The target is the CRISPR type III-B/RAMP module-associated protein Cmr5 from Pyrococcus furiosus.

Target sequence, numbered sequentially from its first residue: MEIDKGLAKFGDSLINFLYSLALTEFLGKPTGDRVPNASLAIALDLTGLSKNLRRVDKHAKGDYAEALIAKAWLMGLISEREAVEIIKKNLTPEVLDFSKKKEAIGRALAPLLVIISERLTSSQV

Starting nanobody, numbered the same way: QVQLQESGGGLVQAGGSLRVSCAASGRSLDGFLSAWFRQAPGKEREFLAAMDFVGLMEYGDSVRGRFTISRDYAKNSVDLQLDGLRPEDTAVYYCAAARRFYFGTSPEDYDYWGQGTQVTVSS

Computed backbone of the complex, before any changes:
């Protein structure tokens, strides 16, 4: 039932920073934005990582994604710079379109979640 | 390599409670999916509960609502609180771990096992 709330809250702060930095570099000017919780849930669904979560609501899916990102970073499995590069590589102008924003951000974050999940399950040094 | 050691088993009256603990050494459980199983005489190992990398928990249907899995980070352990115990809960309780993302309910899904701790529930 319960995800580590501290991990999810730290992950929330972390992903908003990483996304804003990626967005700033993508646009070539200082730009801050928050990642909607729904975008994290969409990202998780796109990767297939949500199959363990069929009994939890959409908000809990977003929290789970935040917790995964935080766990990977705390374990040293991904750096800030690498995460920013992955997100930036997958950004499109649709992240600025109100009607398409949530899905576009989700698509940009999904590759990060894939890499994180692979590293969490394959590296135990 | 991780080594797992269960403790906390014993004899308890029906309706009672016990807490079994699985201490890990060699490595932190942070990178492992952790689970509890039990095996009664003449039966196959039965899935009881699991906890993943970020604390998401799953329970077997027979124990949902009575047993609670938890993590003790200071002791590097995964614990199972056994409440409302019945004679049919008598079994050897086993701790298991794996480096995998998805919950597995079969013993084959886990790579590391403890030696087990006996829980006996008298009527």
């Amino acid at each position: 039932m319960e995800i580590d709330k501290g991990l999810a809250k730290f992950g929330d702060s972390l992903i908003n920073f990483l996304y804003s930095l990626a967005l700033t570099e993508f646009l070539g000017k200082p730009t801050g934005d928050r990642v909607p919780n729904a975008s994290l849930a969409i990202a998780l669904d796109l990767t297939g990582l949500s199959k363990n979560l069929r009994r939890v609501d959409k908000h809990a899916k977003g929290d789970y994604a935040e917790a995964l990102i935080a766990k990977a970073w705390l374990m040293g499995l991904i750096s800030e710079r690498e995460a920013v590069e992955i997100i930036k590589k997958n950004l499109t102008p649709e992240v600025l379109d109100f009607s398409k924003k949530k899905e576009a951000i989700g698509r940009a974050l999904a590759p990060l979640l894939v890499i994180i999940s692979e590293r969490l399950t394959s590296s135990q040094v | 390599q991780v080594q797992l050691q269960e403790s906390g088993g014993g004899l308890v009256q029906a309706g009672g409670s016990l807490r079994v603990s699985c201490a890990a050494s060699g490595r932190s459980l942070d990178g492992f999916l952790s689970a509890w199983f039990r095996q009664a005489p003449g039966k196959e190992r039965e899935f009881l509960a699991a906890m993943d990398f970020v604390g998401l928990m799953e329970y077997g249907d027979s124990v949902r609502g009575r047993f609670t899995i938890s993590r003790d980070y200071a002791k590097n352990s995964v614990d199972l609180q056994l409440d409302g115990l019945r004679p049919e809960d008598t079994a050897v309780y086993y701790c298991a771990a794996a480096r995998r993302f998805y919950f597995g309910t079969s013993p084959e899904d886990y790579d590391y096992w403890g030696q087990g701790t006996q829980v006996t529930v008298s009527s």

Every structure and every verdict on binding given here was computed, and none was measured.

The first candidate carried Y102->D, in CDR3, the third of the nanobody's binding loops. In the starting design Y102 packed against the target's N52. The candidate was a better predicted binder than the start and became the running best. D102 was modelled in a salt bridge with the target's K51, and this pairing of opposite charges probably outweighed the lost tyrosine contact.

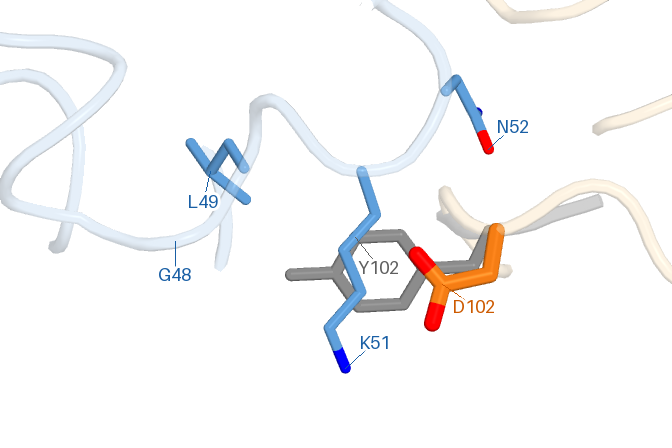
Close-up of Y102->D, with the old side chain in gray, the new one in orange and the target's G48, L49, K51 and N52 in blue. These views use one predicted model apiece and draw its polar contacts as dashes; the description keeps to bonds found in a majority of the models.

One position earlier in CDR3, F101 lay against the target's L49, L68, S117, L120 and T121, while its backbone hydrogen-bonded to N52. The edit was F101->L. This candidate scored below the running best, which stayed as it was. L101 kept contact with S117 and T121 alone, and the hydrogen bond was no longer seen. The smaller side chain probably covered less of the nonpolar surface.

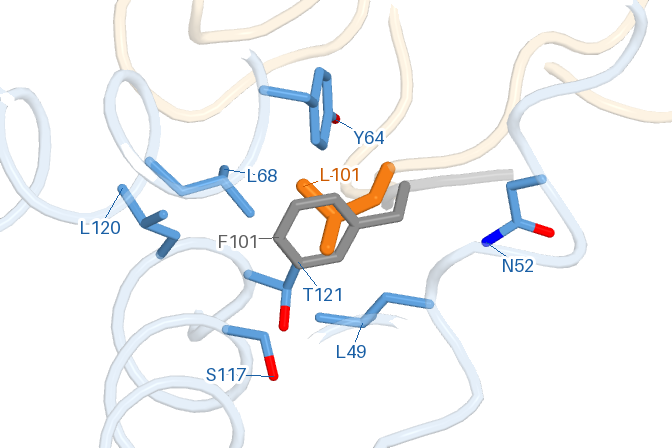
Close-up of F101->L, with the target's L49, N52, Y64, L68, S117, L120 and T121.

The edit R100->Q removed a positive charge from CDR3, at a residue that only grazed the target's T121. By the model, the candidate was about as likely to bind as the running best, and it was not carried forward. Q100 grazed T121 in the same way, so little seemed to depend on the charge here.

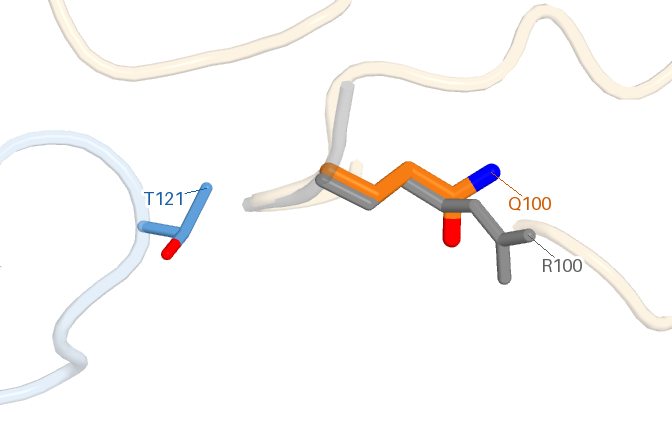
Close-up of R100->Q, with the target's T121.

D52, in CDR2, packed against the target's Y64 and hydrogen-bonded to it. The edit D52->N exchanged the acid for its neutral counterpart of similar size. The candidate was much less likely to bind, by the model, and the running best was kept. N52 of the binder could not be placed reliably. Since the two side chains differ mainly in charge, the negative charge itself may matter at this position.

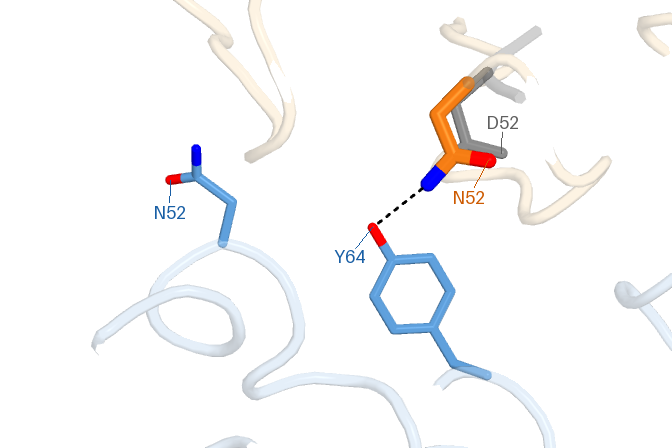
Close-up of D52->N, with the target's N52 and Y64.

F101 was edited again, this time F101->V, starting from the same broad nonpolar contacts and the backbone hydrogen bond to the target's N52. The candidate was a poorer predicted binder than the running best and was set aside. V101 kept the hydrogen bond and still touched L49, S117 and T121, but contact with L68 and L120 was gone. Lost nonpolar coverage is again the likely reason.

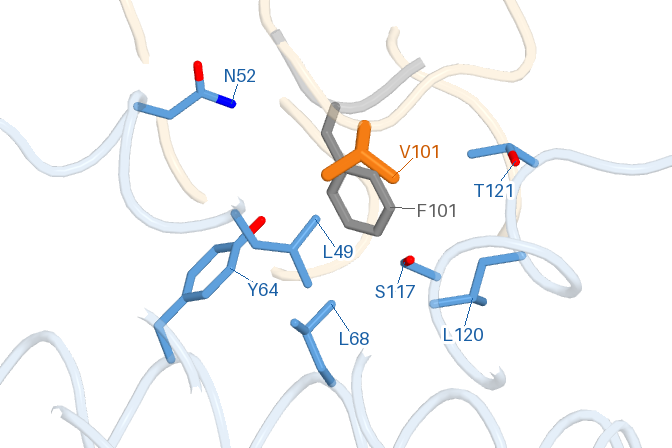
Close-up of F101->V, with the target's L49, N52, Y64, L68, S117, L120 and T121.

Three edits came together in F53->V/R100->K/F101->L. In the running best, F53 of CDR2 packed against the target's L120 and T121, R100 grazed T121, and F101 had the contacts already described. This candidate scored above the running best and replaced it. V53 now only brushed L68 and K71, K100 still grazed T121, and L101 touched S117, L120 and T121. Elsewhere, E58 gained a salt bridge with the target's R54. F101->L had lowered the prediction when made alone, so its effect seems to depend on its surroundings, but the trial cannot say which edit helped.

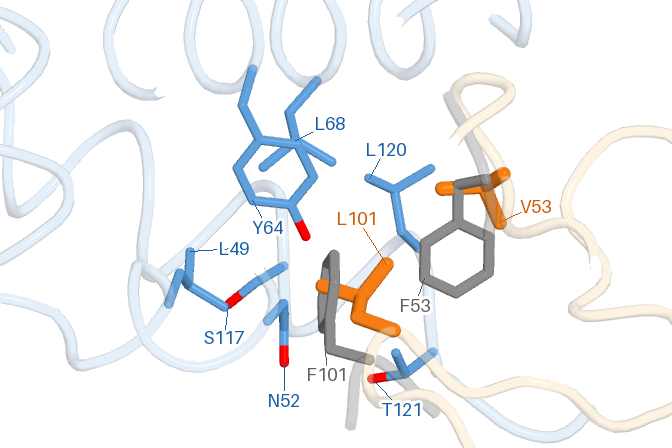
Close-up of F101->L and F53->V, with the target's L49, N52, Y64, L68, S117, L120 and T121.

In this new running best, D102 no longer held a steady salt bridge and lay only near the target's K51 and N52. The edit was D102->H. The candidate was less likely to bind, by the model, so D102 stayed. H102 actually made more contacts, packing on L49, N52 and Y64 and hydrogen-bonding to the backbone of L49. What it gave up was a negative charge close to a lysine, which may have counted for more.

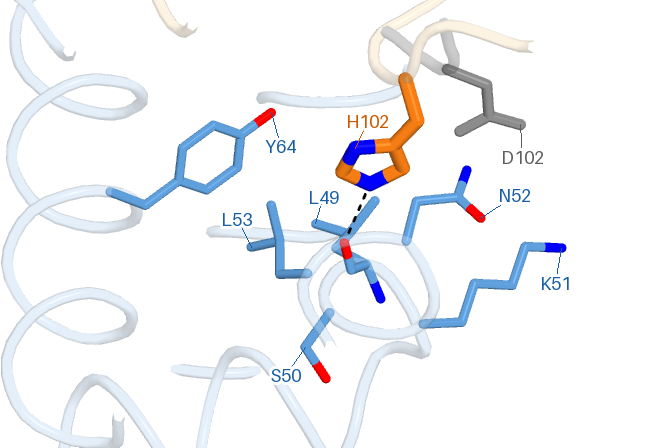
Close-up of D102->H, with the target's L49, S50, K51, N52, L53 and Y64.

D30, in CDR1, formed a salt bridge with the target's K71, and D30->Q replaced it with a neutral side chain. The candidate scored below the running best and was dropped. Q30 packed against M75 instead. An uncharged glutamine cannot form a salt bridge, and that loss is the likely reason.

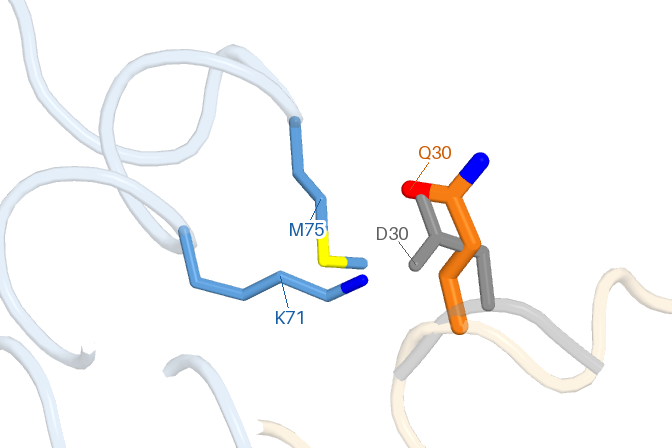
Close-up of D30->Q, with the target's K71 and M75.

The next candidate paired M57->I/L101->I. M57, in CDR2, packed on the target's M1 and hydrogen-bonded through its backbone to R54; L101 packed on S117, L120 and T121. The pair made a poorer predicted binder than the running best, which was kept. I57 merely brushed M1 and E2, whereas I101 added contacts with L49 and Y64. The weaker hold at position 57 may explain the result, but the two edits were not tested apart.

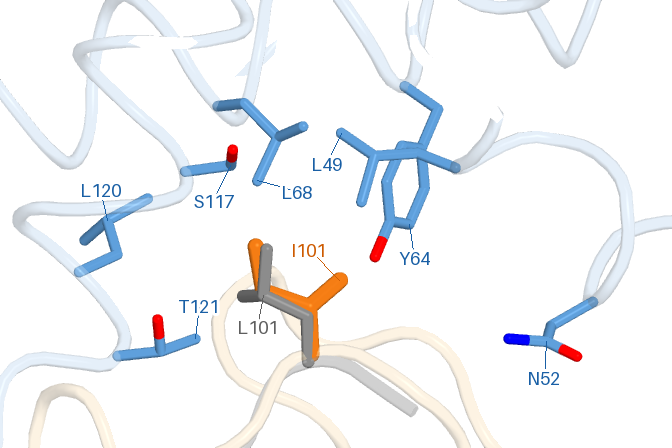
Close-up of L101->I, with the target's L49, N52, Y64, L68, S117, L120 and T121.

K100 grazed the target's T121, and the edit was K100->H. The candidate was less likely to bind than the running best, by the model, and was not adopted. H100 grazed T121 just as K100 had, while E58 shifted its salt bridge from the target's R54 to R55. These contacts do not account for the drop.

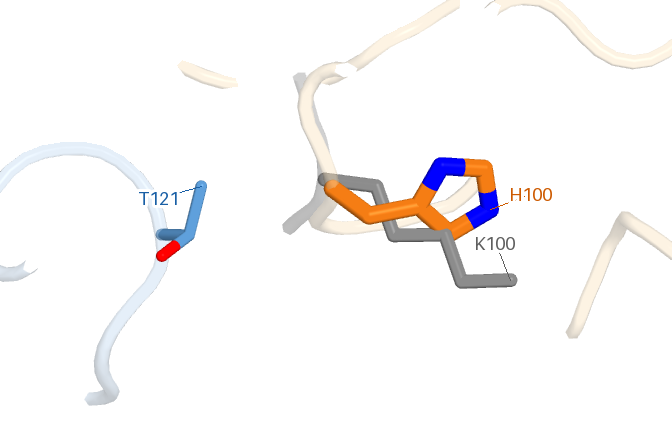
Close-up of K100->H, with the target's T121.

Another set of three was V54->G/L101->T/F103->Y. V54, in CDR2, packed on the target's L7, Y64, A67 and L68 and shared a backbone-to-backbone hydrogen bond with D4. L101 packed on S117, L120 and T121, and F103 lay near N52. The candidate scored far below the running best, which did not change. None of the three new residues could be placed reliably. Glycine has no side chain to fill valine's nonpolar role, and threonine is more polar than leucine; either could have contributed, and the trial does not separate them.

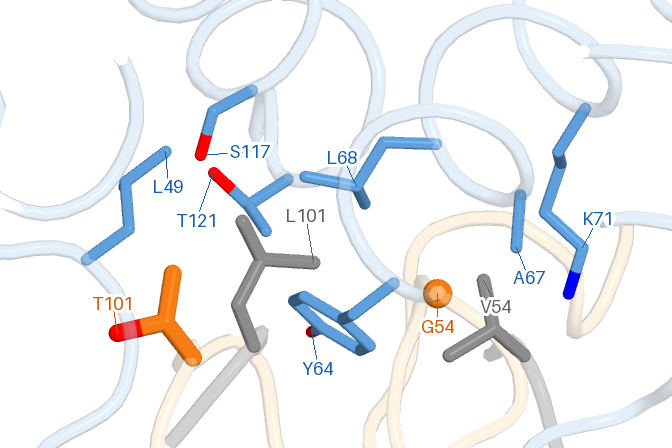
Close-up of V54->G and L101->T, with the target's L49, Y64, A67, L68, K71, S117 and T121.

G31, in CDR1, sat near the target's M75 and L120 without a firm contact. The edit was G31->E. It gave a better predicted binder, which became the running best. E31 packed against M75, and the backbones of D30 and V53 gained hydrogen bonds to K71. Glutamate offers a side chain where glycine has none, which probably helped.

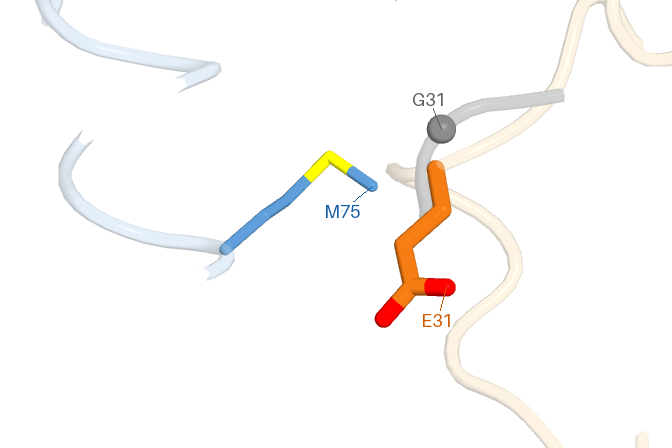
Close-up of G31->E, with the target's M75.

F103, in CDR3, had no lasting contact with the target in the running best. The edit F103->I kept the residue nonpolar but removed its aromatic ring. The candidate was a poorer predicted binder, and F103 was retained. I103 had no lasting contact either. V53 and M57 lost their packing on the target's K71 and M1, but nothing at position 103 itself explains the result.

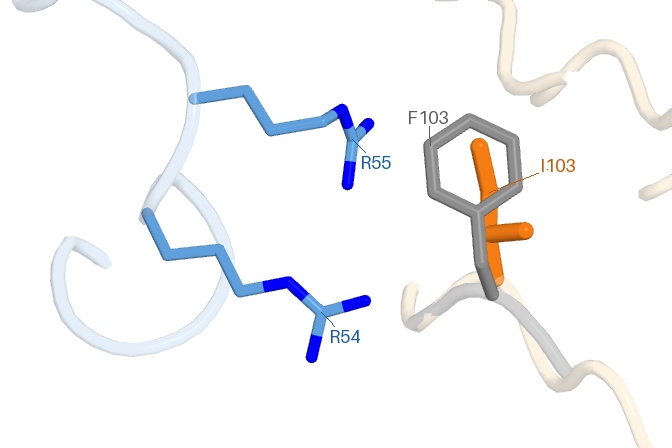
Close-up of F103->I, with the target's R54 and R55.

R99, also in CDR3, packed on the target's T121, and its side chain hydrogen-bonded to the backbone of S122. The edit was R99->H. By the model, this candidate was far less likely to bind than the running best, and it went no further. H99 packed on S123 instead, without the hydrogen bond. The shorter histidine was probably a poor stand-in for arginine.

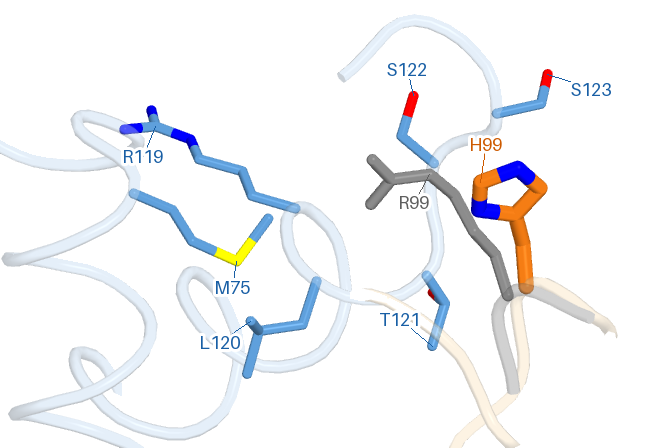
Close-up of R99->H, with the target's M75, R119, L120, T121, S122 and S123.

V54 returned with the edit V54->F. The valine still packed on the target's L7, Y64, A67 and L68 and shared its backbone hydrogen bond with D4. The candidate scored far below the running best, so the valine stayed. F54 kept the hydrogen bond and packed on Y64, A67, L68 and K71, but contact with L7 was lost, as was D30's salt bridge with K71. The phenylalanine may simply have been too large here.

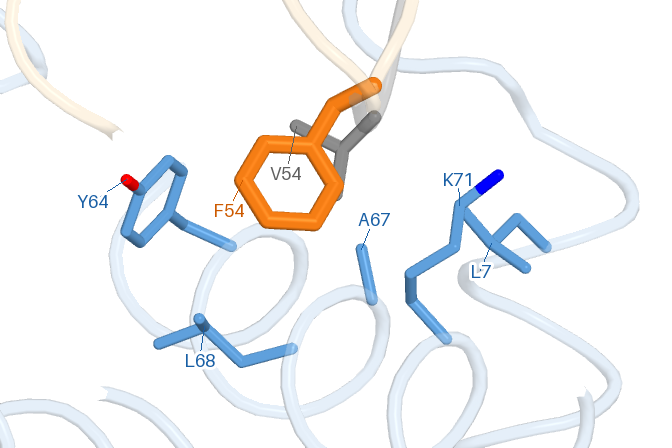
Close-up of V54->F, with the target's L7, Y64, A67, L68 and K71.

E31->N/G55->Y/D102->L touched three loops at once. E31 packed on the target's M75, G55 of CDR2 lay near E2 and D4, and D102 lay near N52. The result was a much poorer predicted binder, and the running best stood. N31 touched M75 and V125, Y55 packed on D4, and L102 packed on L49. Yet D30 lost its salt bridge with K71, and V54 its backbone hydrogen bond with D4. Those losses may matter more than the added contacts, though no single edit can be blamed.

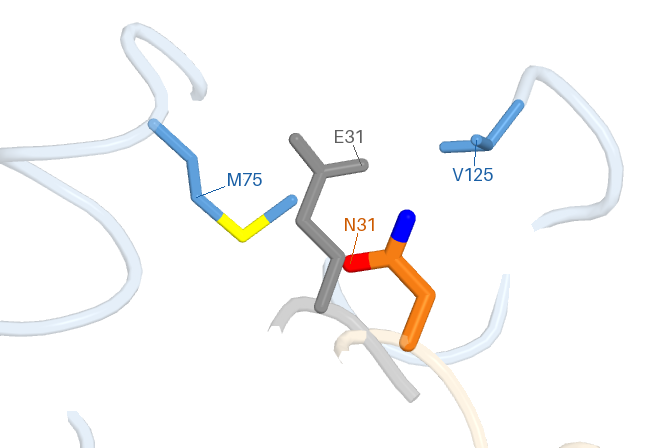
Close-up of E31->N, with the target's M75 and V125.

The next pair was L56->Y/R99->E. L56, in CDR2, packed on the target's I3 and Y64, while R99 had the T121 and S122 contacts already described. The candidate was far less likely to bind than the running best, by the model, and was rejected. Y56 packed on L53, V56 and Y64 and hydrogen-bonded to the backbone of R54, but E99 only grazed T121 and Q124. Losing R99 is a plausible cause, since R99->H alone also fell far, but the effect of L56->Y remains unknown.

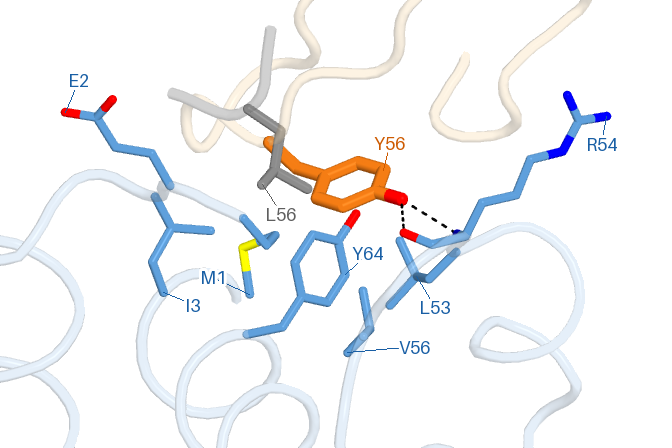
Close-up of L56->Y, with the target's M1, E2, I3, L53, R54, V56 and Y64.

S34->A/G104->P changed one residue in CDR1 and one in CDR3, neither in lasting contact with the target. This candidate scored above the running best and replaced it. A34 and P104 made no lasting contact either, and the V53 hydrogen bond to K71 and the L101 contact with L120 were lost. The contacts do not explain the gain, and the edits cannot be credited separately.

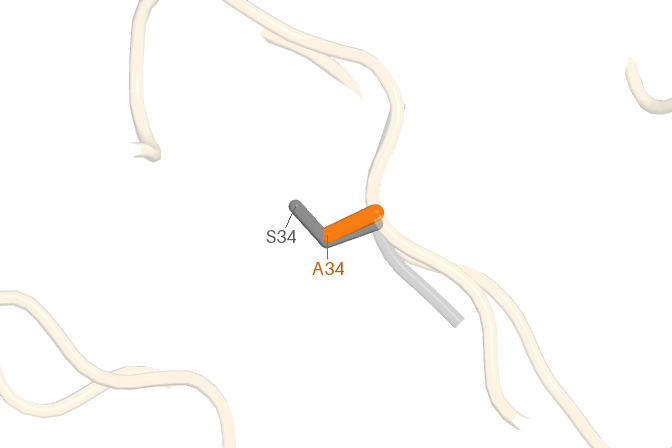
Close-up of S34->A, with no target residue close enough to be drawn.

That candidate was the overall best, and a far better predicted binder than the starting design. It carried G31->E, S34->A, F53->V, R100->K, F101->L, Y102->D and G104->P.

Final nanobody: QVQLQESGGGLVQAGGSLRVSCAASGRSLDEFLAAWFRQAPGKEREFLAAMDVVGLMEYGDSVRGRFTISRDYAKNSVDLQLDGLRPEDTAVYYCAAARKLDFPTSPEDYDYWGQGTQVTVSS

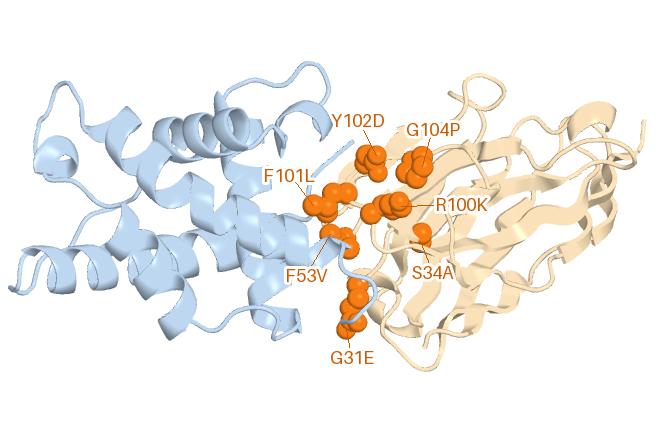
The whole final complex, with the target in pale blue, the binder in pale orange and the side chains that differ from the start as orange spheres.

What the predictions favor against this target is a binder that sets acids near its lysines and arginines and modest nonpolar side chains on its greasy patches. D30 faces K71, and neutral glutamine did worse there. E58 pairs with R54, though it was never edited. D52 should stay acidic, since asparagine cost a great deal. At 102, aspartate near K51 did better than tyrosine or histidine; leucine failed only in company. Glutamate at 31 improved on glycine.

Position 54 wants valine, against L7, Y64, A67 and L68: phenylalanine was far worse, and glycine fell with two other edits. Position 101 needs a nonpolar side chain, but the best one depends on its neighbors, as leucine lost alone and won in a group. R99 should remain arginine, reaching T121 and S122. Position 100 tolerated glutamine in place of arginine, yet histidine in place of lysine did worse, for no visible reason. F103 is best left alone despite its lack of lasting contact. The things to avoid are giving up acids near the target's positive charges, replacing R99, and judging an edit by its number of contacts, because several candidates gained contacts and still scored lower.